Engineer: The starting design is an antibody Fv against a peptidyl-prolyl cis-trans isomerase from Marinilabiliales.

Target sequence: MKKKNKKQGGSSGQNRKTSEDFLEKNLKKPEINVTESGLQYEIIKEGDGALPDPDGYVKVHQRAMLVGGKTLDDTYKNNEPMEFRLKETIEGYQEGLLMMKTGSRYKFYIPPELAWGKRGSGGRIGPNAVVIFDVSLLECW

Starting heavy and light chains: VH: QVQLVQSGAEVKKPGSSVKVSCKASGGNFKRYEISWVRQAPGQGLEWMGGIVPLLGEANYAQKFQGRVTITADESTSTAYMELSSLRSEDTAVYYCARGGHFNAENGFNYWGRGTLVTVSS VL: DIQMTQSPSTLSASVGDRVTITCRASEGISKYLAWYQQKPGKAPKLLIYKASNLQSGVPSRFSGSRSGTEFTLTISSLQPDDFATYYCQQLYENPLTFGGGTKVEIK

In silico complex, binder last:
Amino acid sequence: MKKKNKKQGGSSGQNRKTSEDFLEKNLKKPEINVTESGLQYEIIKEGDGALPDPDGYVKVHQRAMLVGGKTLDDTYKNNEPMEFRLKETIEGYQEGLLMMKTGSRYKFYIPPELAWGKRGSGGRIGPNAVVIFDVSLLECW
Amino acid sequence: QVQLVQSGAEVKKPGSSVKVSCKASGGNFKRYEISWVRQAPGQGLEWMGGIVPLLGEANYAQKFQGRVTITADESTSTAYMELSSLRSEDTAVYYCARGGHFNAENGFNYWGRGTLVTVSS
Amino acid sequence: DIQMTQSPSTLSASVGDRVTITCRASEGISKYLAWYQQKPGKAPKLLIYKASNLQSGVPSRFSGSRSGTEFTLTISSLQPDDFATYYCQQLYENPLTFGGGTKVEIK
Repeated sequence: MKKKNKKQGGSSGQNRKTSEDFLEKNLKKPEINVTESGLQYEIIKEGDGALPDPDGYVKVHQRAMLVGGKTLDDTYKNNEPMEFRLKETIEGYQEGLLMMKTGSRYKFYIPPELAWGKRGSGGRIGPNAVVIFDVSLLECW
Repeated sequence: QVQLVQSGAEVKKPGSSVKVSCKASGGNFKRYEISWVRQAPGQGLEWMGGIVPLLGEANYAQKFQGRVTITADESTSTAYMELSSLRSEDTAVYYCARGGHFNAENGFNYWGRGTLVTVSS
Repeated sequence: DIQMTQSPSTLSASVGDRVTITCRASEGISKYLAWYQQKPGKAPKLLIYKASNLQSGVPSRFSGSRSGTEFTLTISSLQPDDFATYYCQQLYENPLTFGGGTKVEIK
């Protein structure tokens, strides 16, 4: 196990334990909600626009982070919003975006089972890692 | 739209190295996964490794660990695959392919035309 | 490594036939499977992602399904453009392994 996941930010077992501990602690915070799938989220701002179509597209600002505060991406910094199709995203992000009215800003705490799981992504998102998205839904279509 | 333009065909001797380039158009280069997939004549597809520039170092299939290096240059929107210690069985077409944004899982929806690398003495 | 066993390796069919190609994963991969079409001398083309989602621009005669670790690509009514080699790929765990391919030939 250790050799298999060495490049992806620690061992699978250590990351799983860290992720479980983080999510357990995070859920104790009064502003945190949890869905049936285990997705945790905070509503920072509720908008009044349309909800995204499950087969549709969104335009967002996002700040993606790991547990411990390491920033992976920040579209707010240079005003570089992103557009993508909901069905293409990781399961937790897709579920979360479908709950957002246009104009909303939510923070999602995505369990690894709803994110990159055992695979990870690139060198910085290891296996069994929680991924955190602070996202503003700008448009949907 | 998105295009992946690969460097031209190469003929190499055993024991040498080859470096294939893949220039991406369409913007947001640093946020998308670029993978390398090879196909020997008359054979199937074999994933070699991939990189998301924003997320750091590449991942490699164990079979190629130690012989393949995958890098990316954001300033030119170009990914590179270098395969060292070439053998005749490394003769193949080498494809670059783009996966989804790093927050996505949608298979490889854009492919380069491929680069034929022939290893012969 | 997760092995993808694809069957059949070759399939002869006529225009209008219903064609079914299967891939079986050596262990659980959830729904993280893609299907590709490849014609001679060309790069592969994505057809299906996440087991059952049709890629934009792909005809609706193509569909994908999953039962446990077994995945199926179906072409409901084969067209002349569909004679090609088809590959599955798991995207659950590195290395992102492909099946051995299924060549669909004209009968």

How does it sit?

Analyst: Every structure and binding verdict here comes from computation, with nothing measured. Numbering runs sequentially along each chain. Heavy-chain CDR-H3 reaches a partly aromatic patch around target Y93, W116 and F133. CDR-H1 meets target D73, E80 and M82, while CDR-H2 lies along L72 and the loop from S121 to I125. The light chain faces target E88, E91, K118 and R119.

Engineer: Does light-chain K to N at position 50 gain or lose predicted affinity?

Analyst: Neither, so the start remains the current lead. The lysine pairs with target E91 and hydrogen-bonds to the backbone of K87 and T89. Asparagine keeps no steady contact, but the pose shifts and new heavy-chain contacts with target M82, E83 and E88 may compensate.

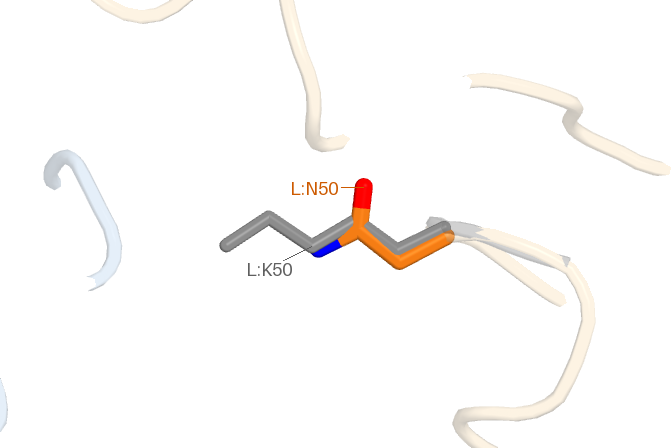
Light-chain K to N at position 50, with the old binder laid onto the new pose, the old side chain gray and the new orange; target residues, blue elsewhere, are too distant to draw. Dashes in these pictures mark polar contacts in a single prediction; the text follows the consensus of the predictions, so the two can differ.

Engineer: Would heavy-chain R to N at position 31 be an upgrade?

Analyst: No, a predicted downgrade. This CDR-H1 arginine rests against target D73 and M82 and forms salt bridges with D73 and E80. Asparagine keeps only M82, and the pose moves. A short, neutral side chain probably serves this acidic patch less well.

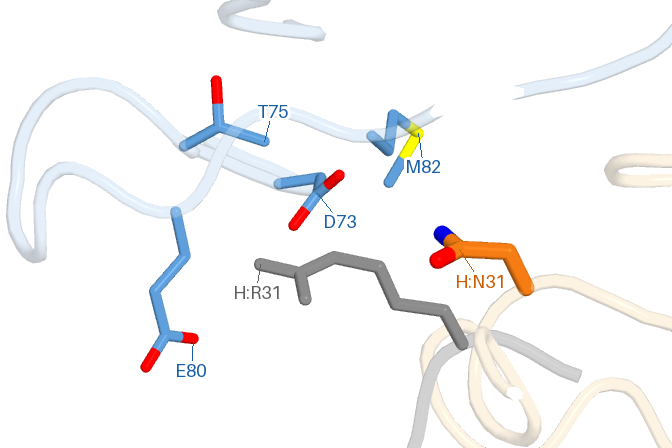
Heavy-chain R to N at position 31, with target D73, T75, E80 and M82.

Engineer: Does modelled binding survive heavy-chain K to L at position 30 intact?

Analyst: No, it weakens in the model. The lysine only grazes target E80, and leucine makes no lasting contact. Heavy-chain L54 and L55 also lose contacts with the target loop around G122. Losing charge near E80 may matter, though so faint a contact hardly explains the result.

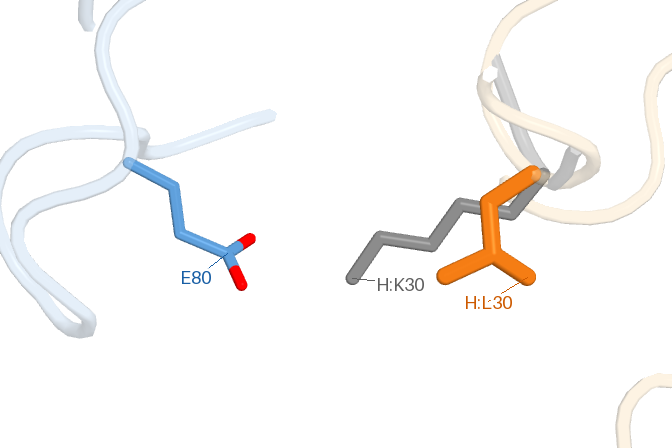
Heavy-chain K to L at position 30, with target E80.

Engineer: Does heavy-chain H to E at position 101 gain or lose?

Analyst: It loses predicted affinity. The CDR-H3 histidine lies against target M82. In a shifted pose, glutamate instead hydrogen-bonds to T89 and the E88 backbone, while heavy-chain R31 loses its bridge to target E80. An extra negative charge may be unwelcome among these acidic residues.

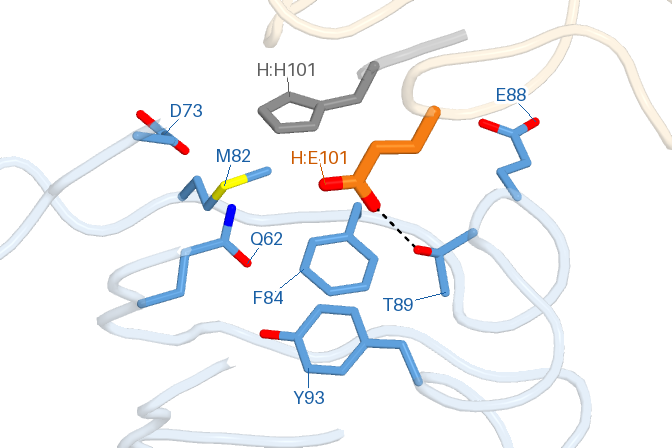
Heavy-chain H to E at position 101, with target residues including M82, E88 and T89.

Engineer: Suppose we swap heavy-chain E to D at position 105. An upgrade?

Analyst: More of a wash, by prediction. Glutamate makes a backbone hydrogen bond with target E88 and a salt bridge with R119. The shorter aspartate merely brushes A115 and R119. As the pose shifts, heavy-chain R98 and H101 engage target E88, perhaps offsetting the loss.

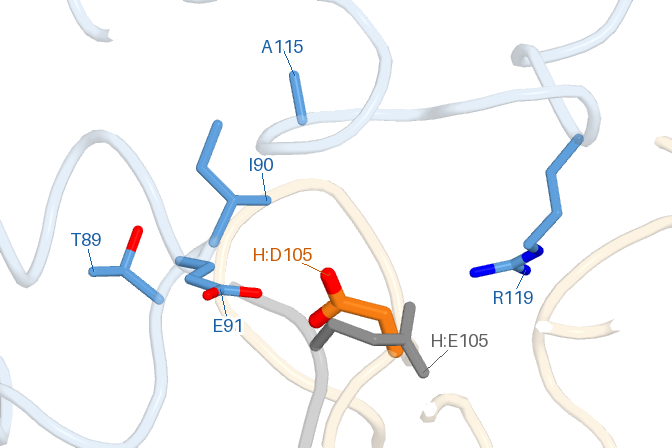
Heavy-chain E to D at position 105, with the old binder laid onto the new pose, and target residues including A115 and R119.

Engineer: Does binding hold up in the model with heavy-chain R to D at position 31?

Analyst: No, it is predicted to weaken. Aspartate still touches target M82, but the salt bridges to D73 and E80 vanish and the pose shifts. Like charges now occupy this patch, which probably hurts.

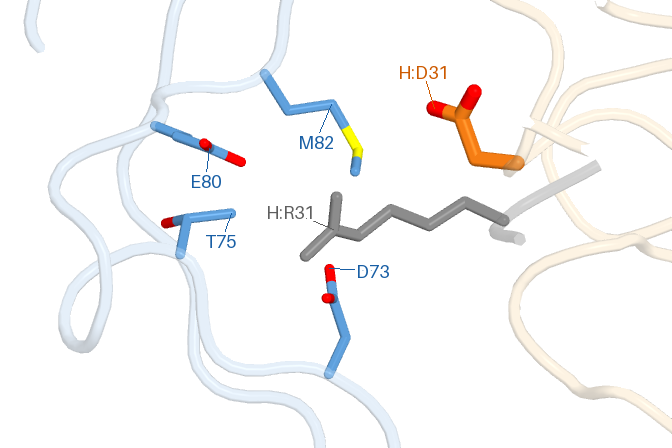
Heavy-chain R to D at position 31, with target D73, T75, E80 and M82.

Engineer: Is heavy-chain N to S at position 103 a gain or a loss?

Analyst: A predicted gain, and this variant becomes the current lead. Asparagine hydrogen-bonds to target Q62 and the I90 backbone and nestles against Y93 and F133. Serine only skims W116 and R119, so its own contacts don't explain the gain. The pose shifts, bringing heavy-chain N28 to target M82 and E83, and heavy-chain Y32 to target E88, though heavy-chain R31 lets go of E80. A smaller side chain may let the loop settle more comfortably.

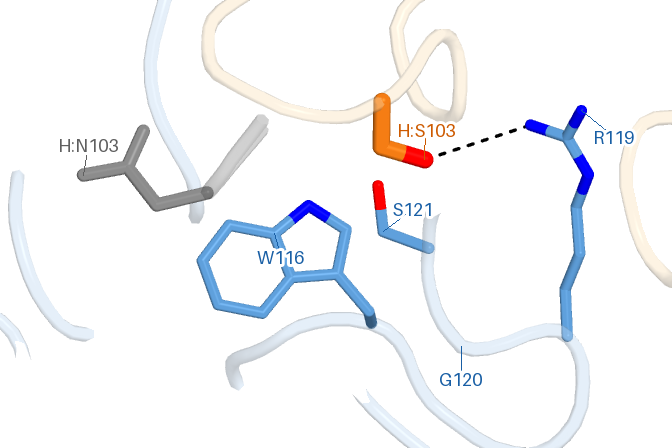
Heavy-chain N to S at position 103, with the old binder laid onto the new pose, and target W116, R119, G120 and S121.

Engineer: On that lead, would heavy-chain R to F at position 31 be an upgrade?

Analyst: No, a large predicted downgrade. Phenylalanine keeps contact with target D73 and M82 but cannot form the salt bridge to D73, and heavy-chain F102 loses touch with that aspartate. Heavy-chain K30 pairs with it instead, apparently without making up the difference.

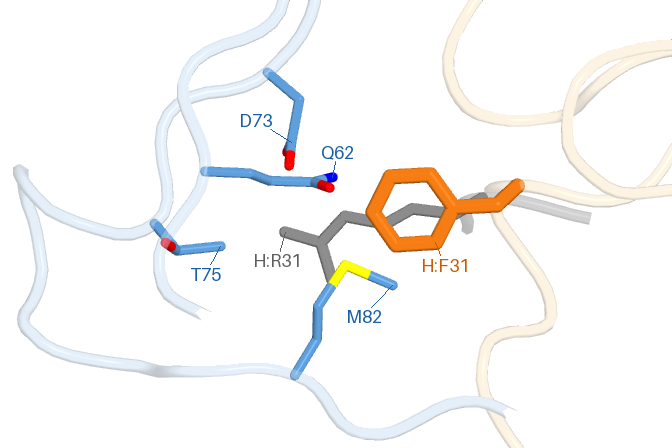
Heavy-chain R to F at position 31, with target Q62, D73, T75 and M82.

Engineer: Does modelled binding come through heavy-chain R to Y at position 31 intact?

Analyst: No, it weakens in the model, though less than with phenylalanine. Tyrosine also lies against target D73 and M82, and heavy-chain F102 again loses D73. A hydrogen bond from tyrosine to D73 may partly replace the salt bridge. Every substitution here removes the positive charge and fares worse, suggesting that the charge matters.

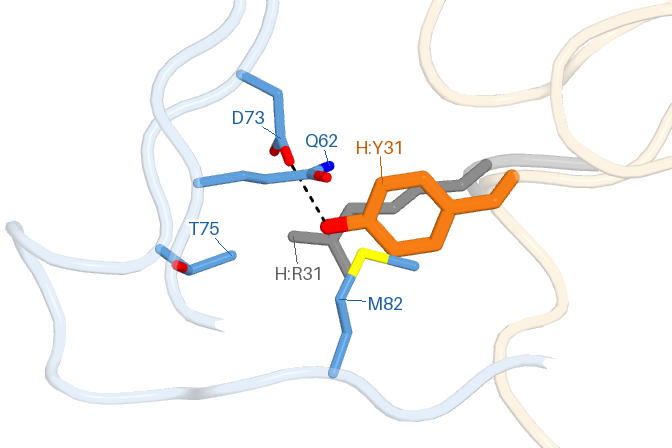
Heavy-chain R to Y at position 31, with target Q62, D73, T75 and M82.

Engineer: Does light-chain K to F at position 50 gain or lose?

Analyst: Neither, in the prediction, so the current lead stays. The salt bridge with target E91 gives way to a ring resting on that residue, while heavy-chain H101 and Y110 gain hydrogen bonds to target Q62 and E88. As with asparagine, the charge seems dispensable.

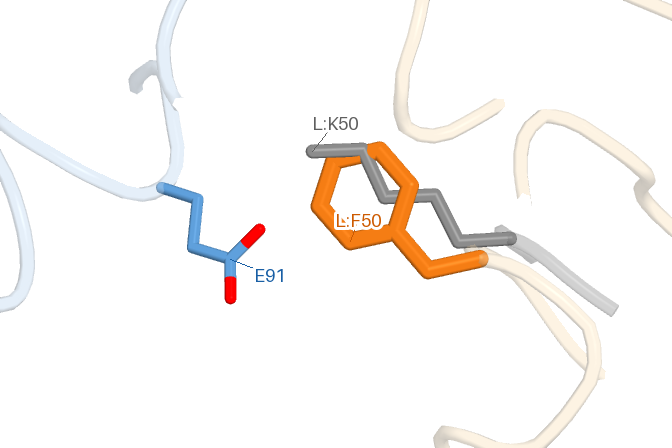
Light-chain K to F at position 50, with target E91.

Engineer: Suppose we put in heavy-chain F to L at position 102. An upgrade?

Analyst: Yes, a predicted upgrade, and it becomes the current lead. Phenylalanine touches target D73 and W116, with a backbone hydrogen bond to S121. Leucine keeps D73, and its backbone bonds to W116 instead. The pose shifts: heavy-chain K30 and R31 pair with target E80, and heavy-chain S103 bonds to target Q62, although the heavy-chain N28 contacts and the Y32 hydrogen bond go. The smaller hydrophobic side chain may allow a better seating.

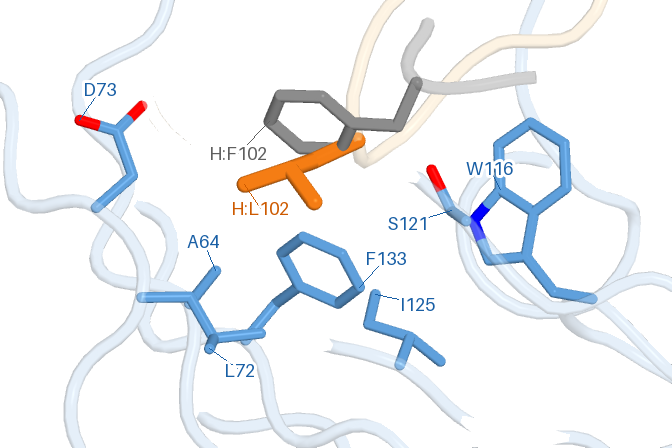
Heavy-chain F to L at position 102, with target residues including D73, W116 and S121.

Engineer: Does binding survive heavy-chain S to W at position 103 in the model?

Analyst: No, it is predicted to weaken sharply. In the current lead, serine bonds to target Q62 and the I90 backbone and sits against Y93 and F133. Tryptophan spreads onto A64, L72, W116, I125 and V131 but drops the Q62 bond. Heavy-chain L102 loses target D73 and W116, and heavy-chain E105 also loses W116. The bulky ring probably fills the pocket at its neighbours' expense.

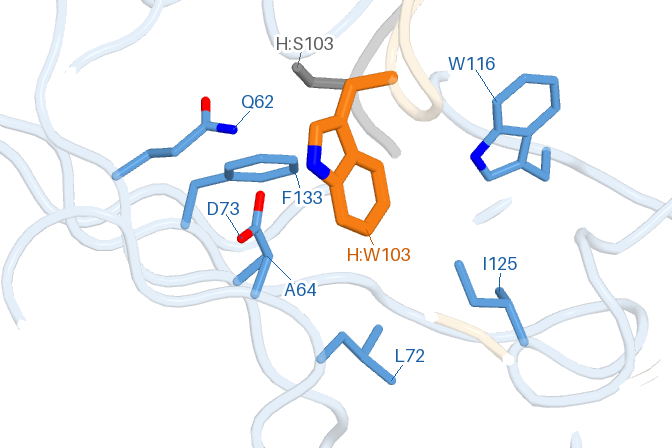
Heavy-chain S to W at position 103, with target residues including Q62, L72, W116 and F133.

Engineer: Is heavy-chain E to Q at position 105 a gain or a loss?

Analyst: Predicted affinity is about the same, and the current lead stands. Both residues make the backbone bond with target E88 and lean on W116, neither of which requires a charge.

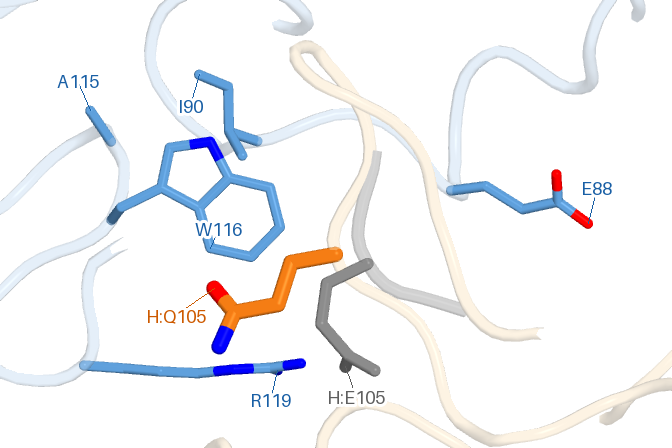
Heavy-chain E to Q at position 105, with target residues including E88, W116 and R119.

Engineer: Would light-chain L to R at position 96 be an upgrade?

Analyst: No, a predicted downgrade. This CDR-L3 leucine rests against target R119, whereas arginine finds no stable partner. Heavy-chain E33 loses its salt bridge to R119, and heavy-chain S103 its bond to target Q62. Repulsion between the arginines is a plausible cause.

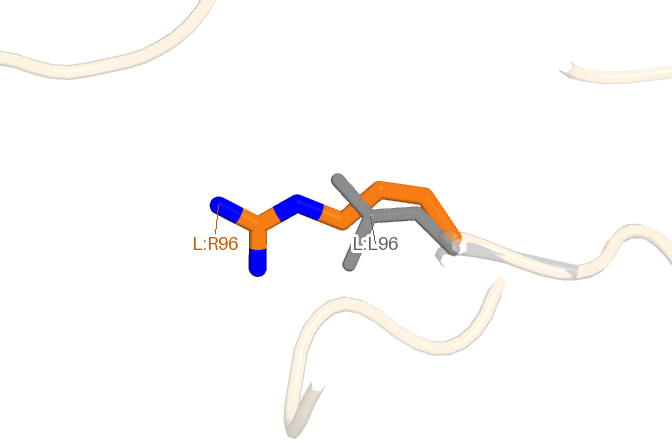
Light-chain L to R at position 96, with the old binder laid onto the new pose and no target residue close enough to draw.

Engineer: Which design is best overall?

Analyst: The one carrying heavy-chain N to S at position 103 and F to L at position 102. It is predicted to bind far better than the start, with a confidently modelled interface.

Final sequences: VH: QVQLVQSGAEVKKPGSSVKVSCKASGGNFKRYEISWVRQAPGQGLEWMGGIVPLLGEANYAQKFQGRVTITADESTSTAYMELSSLRSEDTAVYYCARGGHLSAENGFNYWGRGTLVTVSS VL: DIQMTQSPSTLSASVGDRVTITCRASEGISKYLAWYQQKPGKAPKLLIYKASNLQSGVPSRFSGSRSGTEFTLTISSLQPDDFATYYCQQLYENPLTFGGGTKVEIK

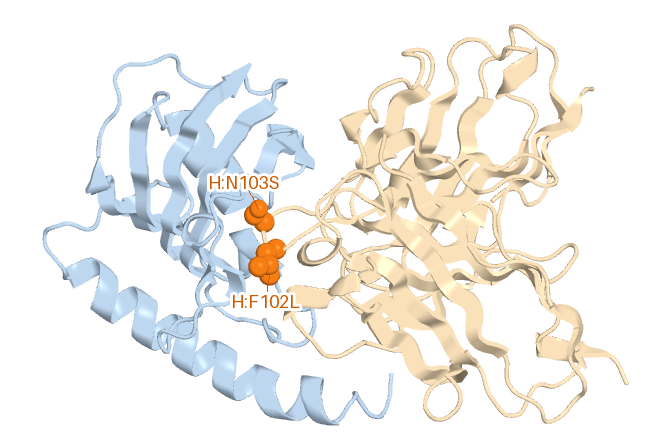
The final complex, target pale blue and binder pale orange, with side chains that differ from the start as orange spheres.

Engineer: What does this target want from a binder?

Analyst: The predictions favor positive charge facing target D73 and E80, supplied by heavy-chain R31 and probably helped by K30. In CDR-H3, they favor histidine over glutamate at 101, leucine at 102 and a small polar serine at 103, near target Q62, Y93 and F133. Target R119 appears best met by heavy-chain E33 and the uncharged light-chain L96. Light-chain 50 and heavy-chain 105 tolerate the substitutions tried. The predictions argue against acids at heavy-chain 31 or 101, aromatic rings at 31, tryptophan at 103, and positive charge beside target R119.